Swapping residues in an antibody against UPF0102 protein HY926_12545

The target is UPF0102 protein HY926_12545 from an Elusimicrobiota bacterium: MSREAGAGRKEFRPPGTGGTSNAAGERAEREAEAFLRGRGMRILARNFRSRCGEIDLVAQDGETVVFVEVRSRSSDAFGSAQETVTAAKRRRIIRTALVYAQSRGLDAPLRFDVVAISPRGLEHIPGAFDGTGAAS

The starting antibody Fv, numbered sequentially along each chain, is: VH: EVQLVESGGGLVQPGGSLRLSCAASGFTLSNSIMHWVRQAPGKGLEWVASIWPRFGVTSYADSVKGRFTISADTSKNTAYLQMNSLRAEDTAVYYCARMVFRGIENFVVKVYWGQGTLVTVSS VL: DIQMTQSPSSLSASVGDRVTITCRASQSEHTYLAWYQQKPGKAPKLLIYSTTNLQSGVPSRFSGSRSGTDFTLTISSLQPEDFATYYCQQSDLDDQVYTFGQGTKVEIK

Every structure and outcome here is a model's prediction, not a laboratory measurement.

Is the target predicted to be bound less tightly after VH Phe55Tyr, VH Gly103Leu and VL Tyr98Phe? In the starting design, our first reference, Phe55 nestles against target Ile94, Leu110 and Phe112, Gly103 grazes target Gly105, and Tyr98 hydrogen-bonds to target Gln102. No, about equally tightly, so the reference stays. Tyr55 keeps those hydrophobic neighbours and Leu103 reaches target Leu106, but Phe98 loses the hydrogen bond and VH Arg54 lets go of target Leu110. Gains and losses may cancel.

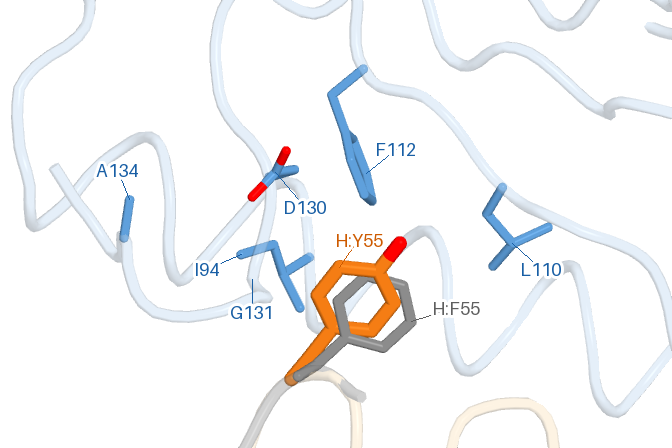
VH Phe55Tyr beside target Ile94, Leu110 and Phe112, with the old side chain gray, the new one orange and the target blue. Only one of the repeated predictions is pictured each time, with dashes for its possible hydrogen bonds; the text goes by what most predictions agree on, which may be fewer bonds.

Do VH Ser30Arg, VH Met99Leu and VL Glu29Ile do anything to predicted binding? None of the old residues touches the target steadily. Yes, they weaken it greatly, leaving no reliable pose, and are dropped. The contacts do not explain this, though residues outside an interface can help shape its loops.

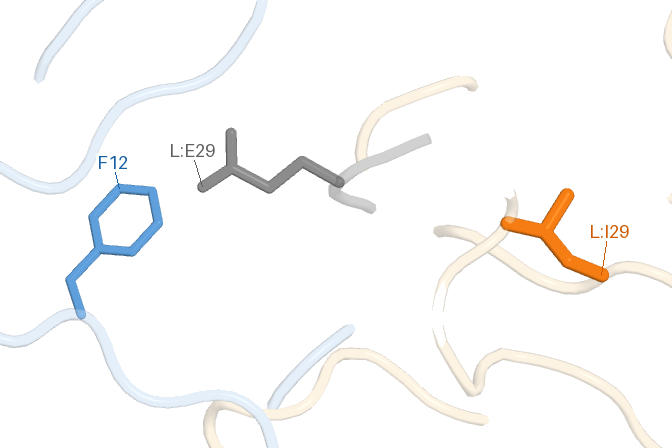
VL Glu29Ile laid onto the reference pose, near target Phe12.

Is the variant with VH Phe101Leu, VL His30Tyr and VL Asp95Ser a predicted upgrade or downgrade? Phe101 rests on target Gln102 and Gly105. His30 lies against target Phe48, Ser50 and Val99 and bonds to the Arg49 backbone, while Asp95 forms a salt bridge with target Arg51. An upgrade, and the new reference. Leu101 keeps the same partners, Ser95 gives up the salt bridge, and Tyr30 trades the backbone bond for contact with target Ser103. Its larger ring may better cover this patch between strand and helix, but the three swaps share the credit.

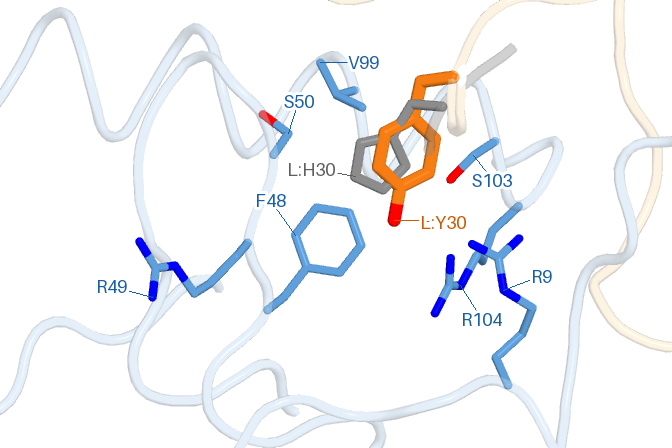
VL His30Tyr among target Phe48, Arg49, Ser50, Val99 and Ser103.

Could VH Ile33Val, VH Leu101Asn and VL Asp92Glu boost the expected affinity? Ile33 leans on target Leu98 and Gln102, Leu101 on target Gln102 and Gly105, and Asp92 has no steady partner. No, they likely cut it sharply, and the reference stands. With no dependable pose and three swaps at once, the cause is unclear.

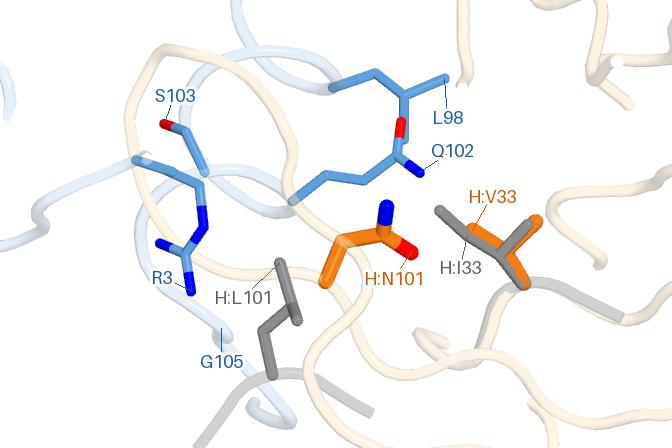
VH Leu101Asn and Ile33Val laid onto the reference pose, near target Leu98, Gln102 and Gly105.

Do VH Val57Thr, VH Phe107Gln and VL Tyr98Leu give the target a stronger predicted partner? Val57 sits against Arg95 and Leu98 of the target helix, Phe107 makes no lasting contact, and Tyr98 bonds to target Gln102. No, a far weaker one, with no convincing pose, and it is set aside. A hydroxyl beside the target's leucine or the loss of either aromatic ring could be responsible.

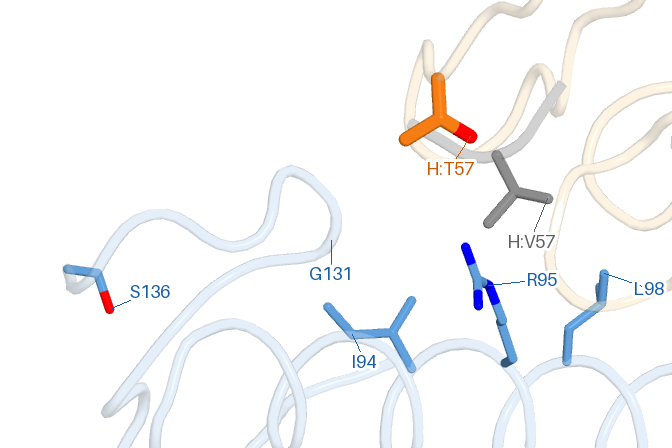
VH Val57Thr near target Ile94, Arg95 and Leu98.

Is modelled binding looser after VL Tyr98Arg alone, which replaces the hydrogen-bond partner of target Gln102? Yes, much looser, so tyrosine stays. The complex no longer settles into a clear pose. Arginine can also donate hydrogen bonds, which suggests that a flexible, charged chain is a poor substitute for the ring.

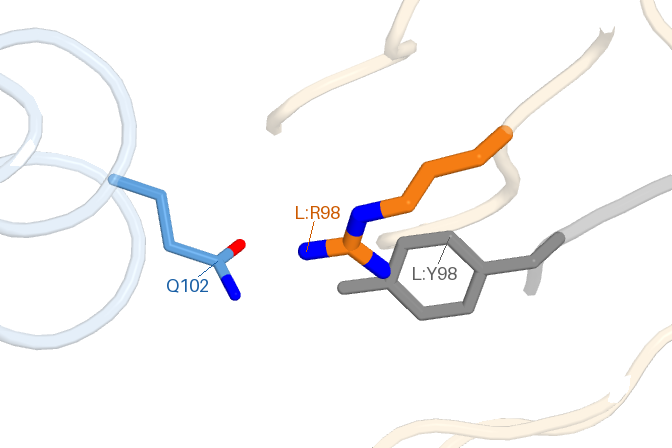
VL Tyr98Arg near target Gln102.

Does VL Asp94Glu change predicted binding at all? Asp94 hydrogen-bonds to target Ser50 and the backbone of Arg51 and Cys52. Yes, it strengthens it, and this becomes the reference. Glu94 lies along all three residues, keeps the Arg51 backbone bond and adds a salt bridge to that arginine. Its own backbone bonds to target Arg95, and VH Arg102 gains a backbone bond with target Gly105. The extra methylene probably lets the same charge reach a better position.

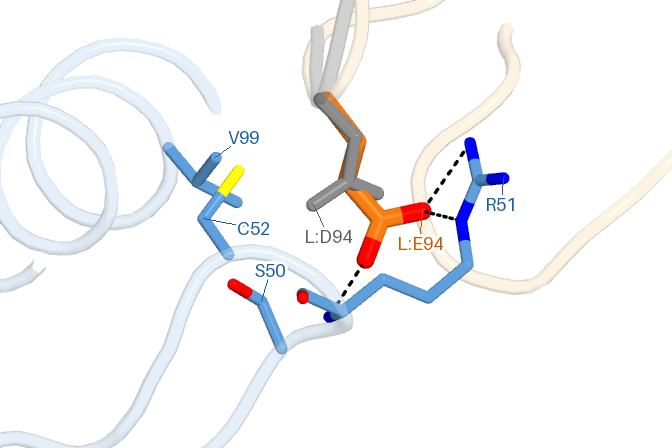
VL Asp94Glu beside target Ser50, Arg51 and Cys52.

Do VH Ser32His, VH Phe55Ser and VL Leu93Glu make for a computed upgrade or downgrade? Ser32 has no steady contact, Phe55 covers target Ile94, Leu110, Phe112 and Asp130, and Leu93 meets target Val99, Gln102 and Ser103. A steep downgrade, without a trustworthy pose, and the reference holds. Stripping hydrophobic cover from two patches is a plausible cause.

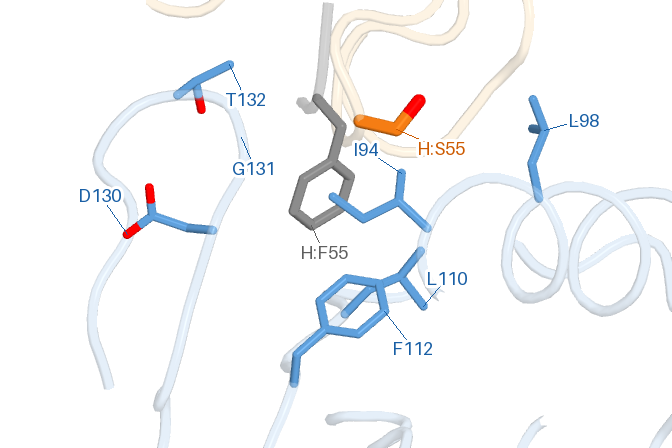
VH Phe55Ser laid onto the reference pose, near target Ile94, Leu110 and Phe112.

Could VH Arg54Asn, VH Phe55Leu and VL Leu93Ile raise the predicted affinity? Arg54 bonds to the backbone of target Leu110, while Phe55 and Leu93 fill the two patches just described. No, they likely lower it greatly and are discarded, again without a settled pose. Both patches still face hydrophobic side chains, so shape may matter too, although Asn54 could also be the cause.

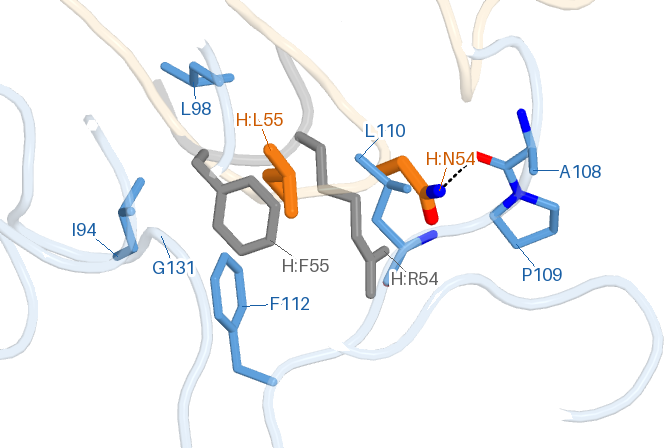
VH Phe55Leu and Arg54Asn near target Ile94, Leu110 and Phe112.

Is the target expected to find a stronger partner with VH Ser32Arg, Pro53Ser and Arg54Leu? Of the old residues only Arg54 has a steady contact, its bond to the target Leu110 backbone. No, a roughly equivalent one, so nothing is carried forward. Leu54 loses that bond, the backbone bond from VH Arg102 to target Gly105 goes too, and Ser53 stays out of contact. Arg32 forms a salt bridge with target Asp107, which may compensate.

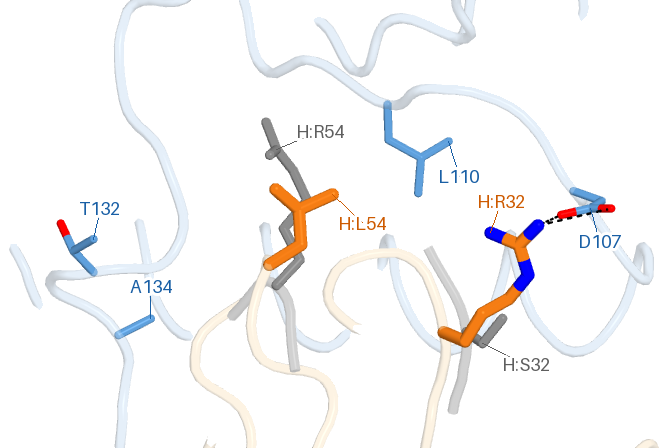
VH Arg54Leu and Ser32Arg near target Asp107 and Leu110.

Does the predicted grip slacken after VL Tyr30Phe, Asp92Asn and Ser95Asp? In the current reference, Tyr30 covers its patch and bonds to the target Arg49 backbone, while Asp92 and Ser95 only brush target Arg51 and Arg95, respectively. Yes, it slackens, and the reference is kept. Phe30 retains the packing but loses the bond, Asn92 still skims Arg51, and VH Val57 slips off target Arg95. Asp95 restores its salt bridge to Arg51, apparently too little to offset the losses.

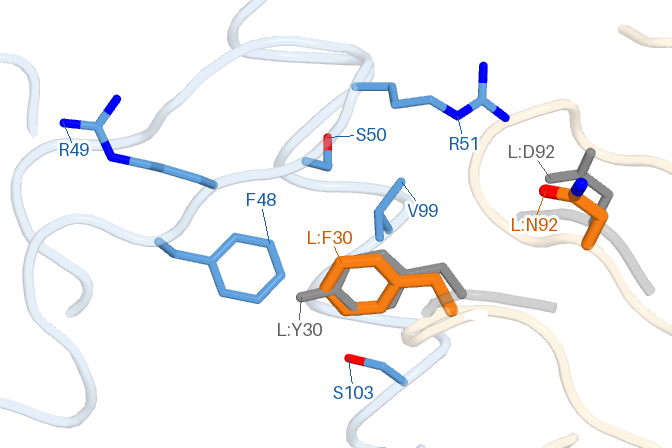
VL Tyr30Phe and Asp92Asn near target Phe48, Arg49, Ser50 and Arg51.

Does VL Tyr98Thr, another lone swap of the residue bonded to target Gln102, affect computed binding? Yes, it weakens it severely, with no credible pose, and is dropped. Threonine has a hydroxyl but neither the reach nor the bulk of tyrosine. Since phenylalanine was tolerated in the first round, the ring may matter more than the hydrogen bond.

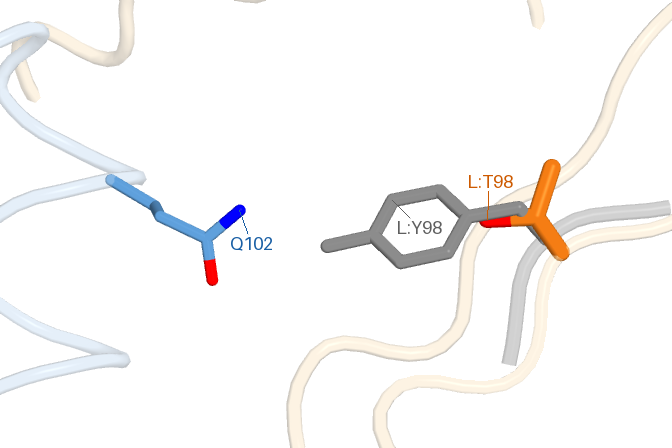
VL Tyr98Thr laid onto the reference pose, near target Gln102.

Is the variant with VH Ile33Val, Arg54Gln and Ile104Asp an upgrade or a downgrade in the model? Ile33 contacts target Leu98 and Gln102, Arg54 bonds to the target Leu110 backbone, and Ile104 grazes target Gly105. An upgrade, and it takes over as the reference. The pose shifts, and VH Arg102 loses its backbone bond to target Gly105. Val33 keeps only Gln102, Asp104 brushes target Ser103, and Gln54 holds the Leu110 bond without a charge. The gain may come from the overall reseating. Val33 was also in an earlier losing trio, so that loss need not have been its doing.

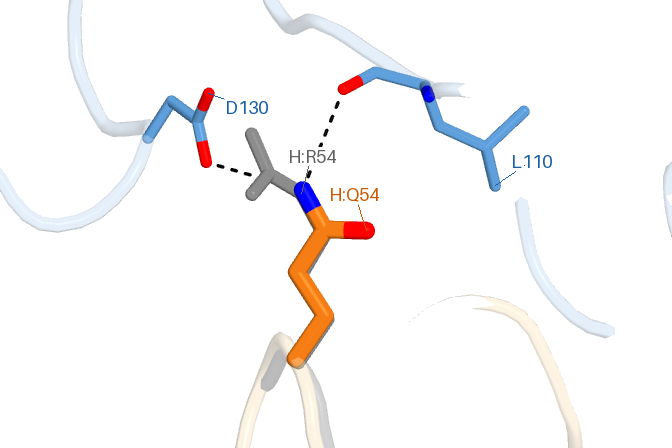
VH Arg54Gln near target Leu110 and Asp130, with the old binder laid onto the new pose.

Could VL Glu29Gln, Tyr32His and Tyr98Ser improve the expected affinity? Glu29 skims the target's N-terminal loop, Tyr32 touches target Ala5 and Ser103 and bonds to the Ala5 backbone, and Tyr98 bonds to target Gln102. No, they likely reduce it greatly, so the reference remains. None of the new residues holds a steady contact, the pose moves, and the salt bridge from VH Lys110 to target Asp107 breaks. The two tyrosines may help seat the whole binder.

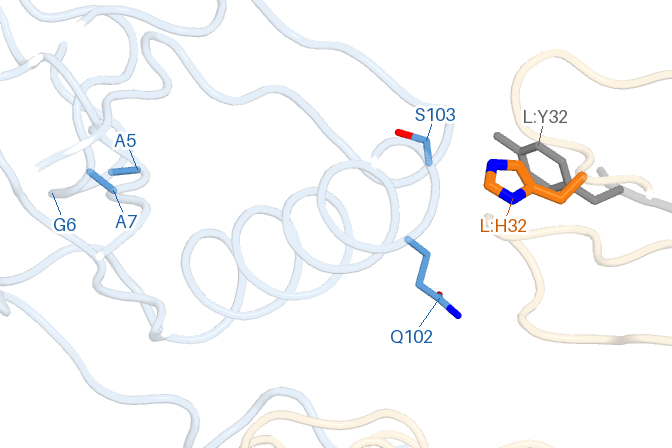
VL Tyr32His near target Ala5, Gln102 and Ser103.

Do VH Leu101Asp, VL Tyr32Leu and VL Tyr98His offer the target a stronger modelled partner? Leu101 now only grazes target Gln102 and Gly105, while Tyr32 holds target Ala5 and Ser103 and Tyr98 holds Gln102. No, a weaker one, which is not kept. Asp101 and Leu32 touch the target only lightly, His98 has no steady partner, and VL Tyr30 loses target Ser103. Once more the missing tyrosines are a plausible cause, though neither is tested alone here.

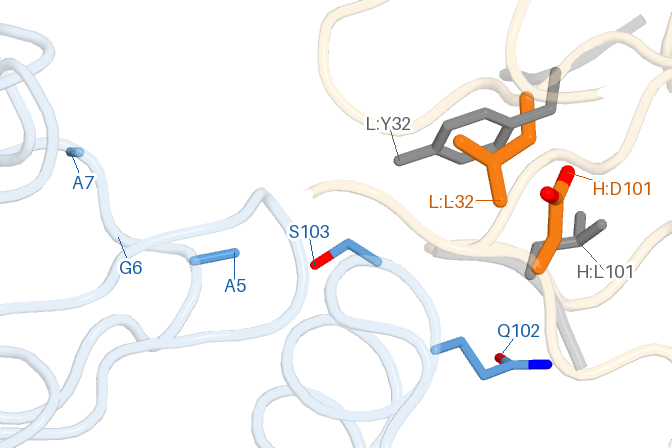
VL Tyr32Leu and VH Leu101Asp near target Ala5, Gln102 and Ser103.

Is the target predicted to be held less tightly after VL Gln96Tyr? Gln96 rests on target Leu98 and hydrogen-bonds to target Gln102. Yes, far less tightly, with no reliable pose, so glutamine stays. A rigid ring probably cannot fit against the helix while replacing the amide's bond.

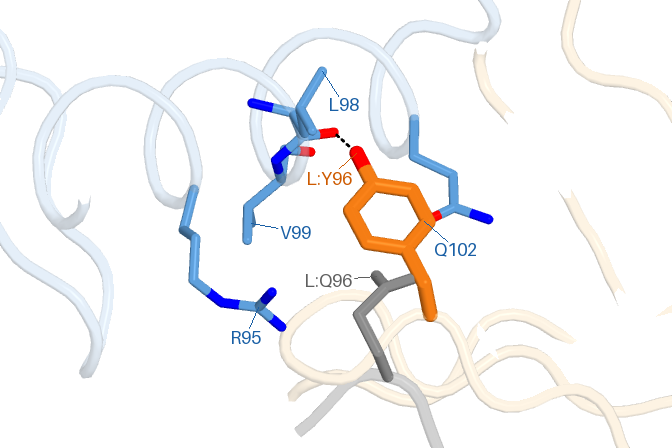
VL Gln96Tyr near target Arg95, Leu98, Val99 and Gln102.

The best design carries VH Ile33Val, Arg54Gln, Phe101Leu and Ile104Asp with VL His30Tyr, Asp94Glu and Asp95Ser. It has a confidently modelled interface and is predicted to bind far better than the start: VH: EVQLVESGGGLVQPGGSLRLSCAASGFTLSNSVMHWVRQAPGKGLEWVASIWPQFGVTSYADSVKGRFTISADTSKNTAYLQMNSLRAEDTAVYYCARMVLRGDENFVVKVYWGQGTLVTVSS VL: DIQMTQSPSSLSASVGDRVTITCRASQSEYTYLAWYQQKPGKAPKLLIYSTTNLQSGVPSRFSGSRSGTDFTLTISSLQPEDFATYYCQQSDLESQVYTFGQGTKVEIK

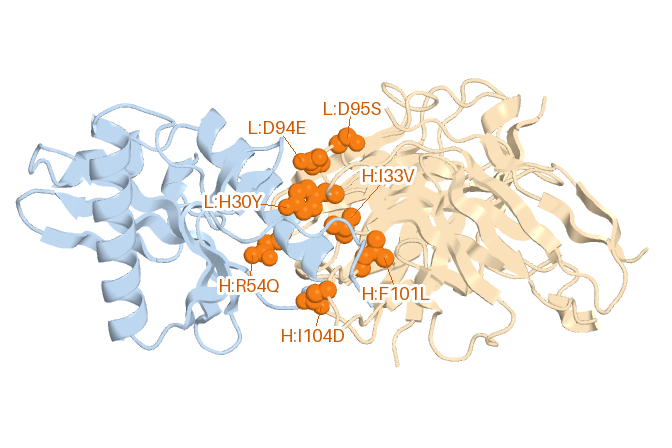
The final complex, with the target pale blue, the binder pale orange and the side chains that differ from the start as orange spheres.

What does this target want from a binder? The predictions favor a close fit along its helix from Ile94 to Arg104, with VL Gln96 and Tyr98 bonding to target Gln102, and VH Val57 and VL Leu93 supplying hydrophobic contact. On one side, they favor aromatic rings at VH 52 and 55 over target Ile94 and Leu110, beside a hydrogen-bond donor such as VH Gln54. On the other, they favor tyrosines at VL 30 and 32 and a glutamate at VL 94, long enough to pair with target Arg51. The positive charges of VH Arg98 and Lys110 meet target Asp107.

The predictions argue most directly against arginine or threonine at VL 98 and tyrosine at VL 96, each tested alone. Grouped swaps also caution against losing the ring at VH 55, replacing VL Leu93 or Tyr32, and assuming that an added salt bridge is enough to improve a design.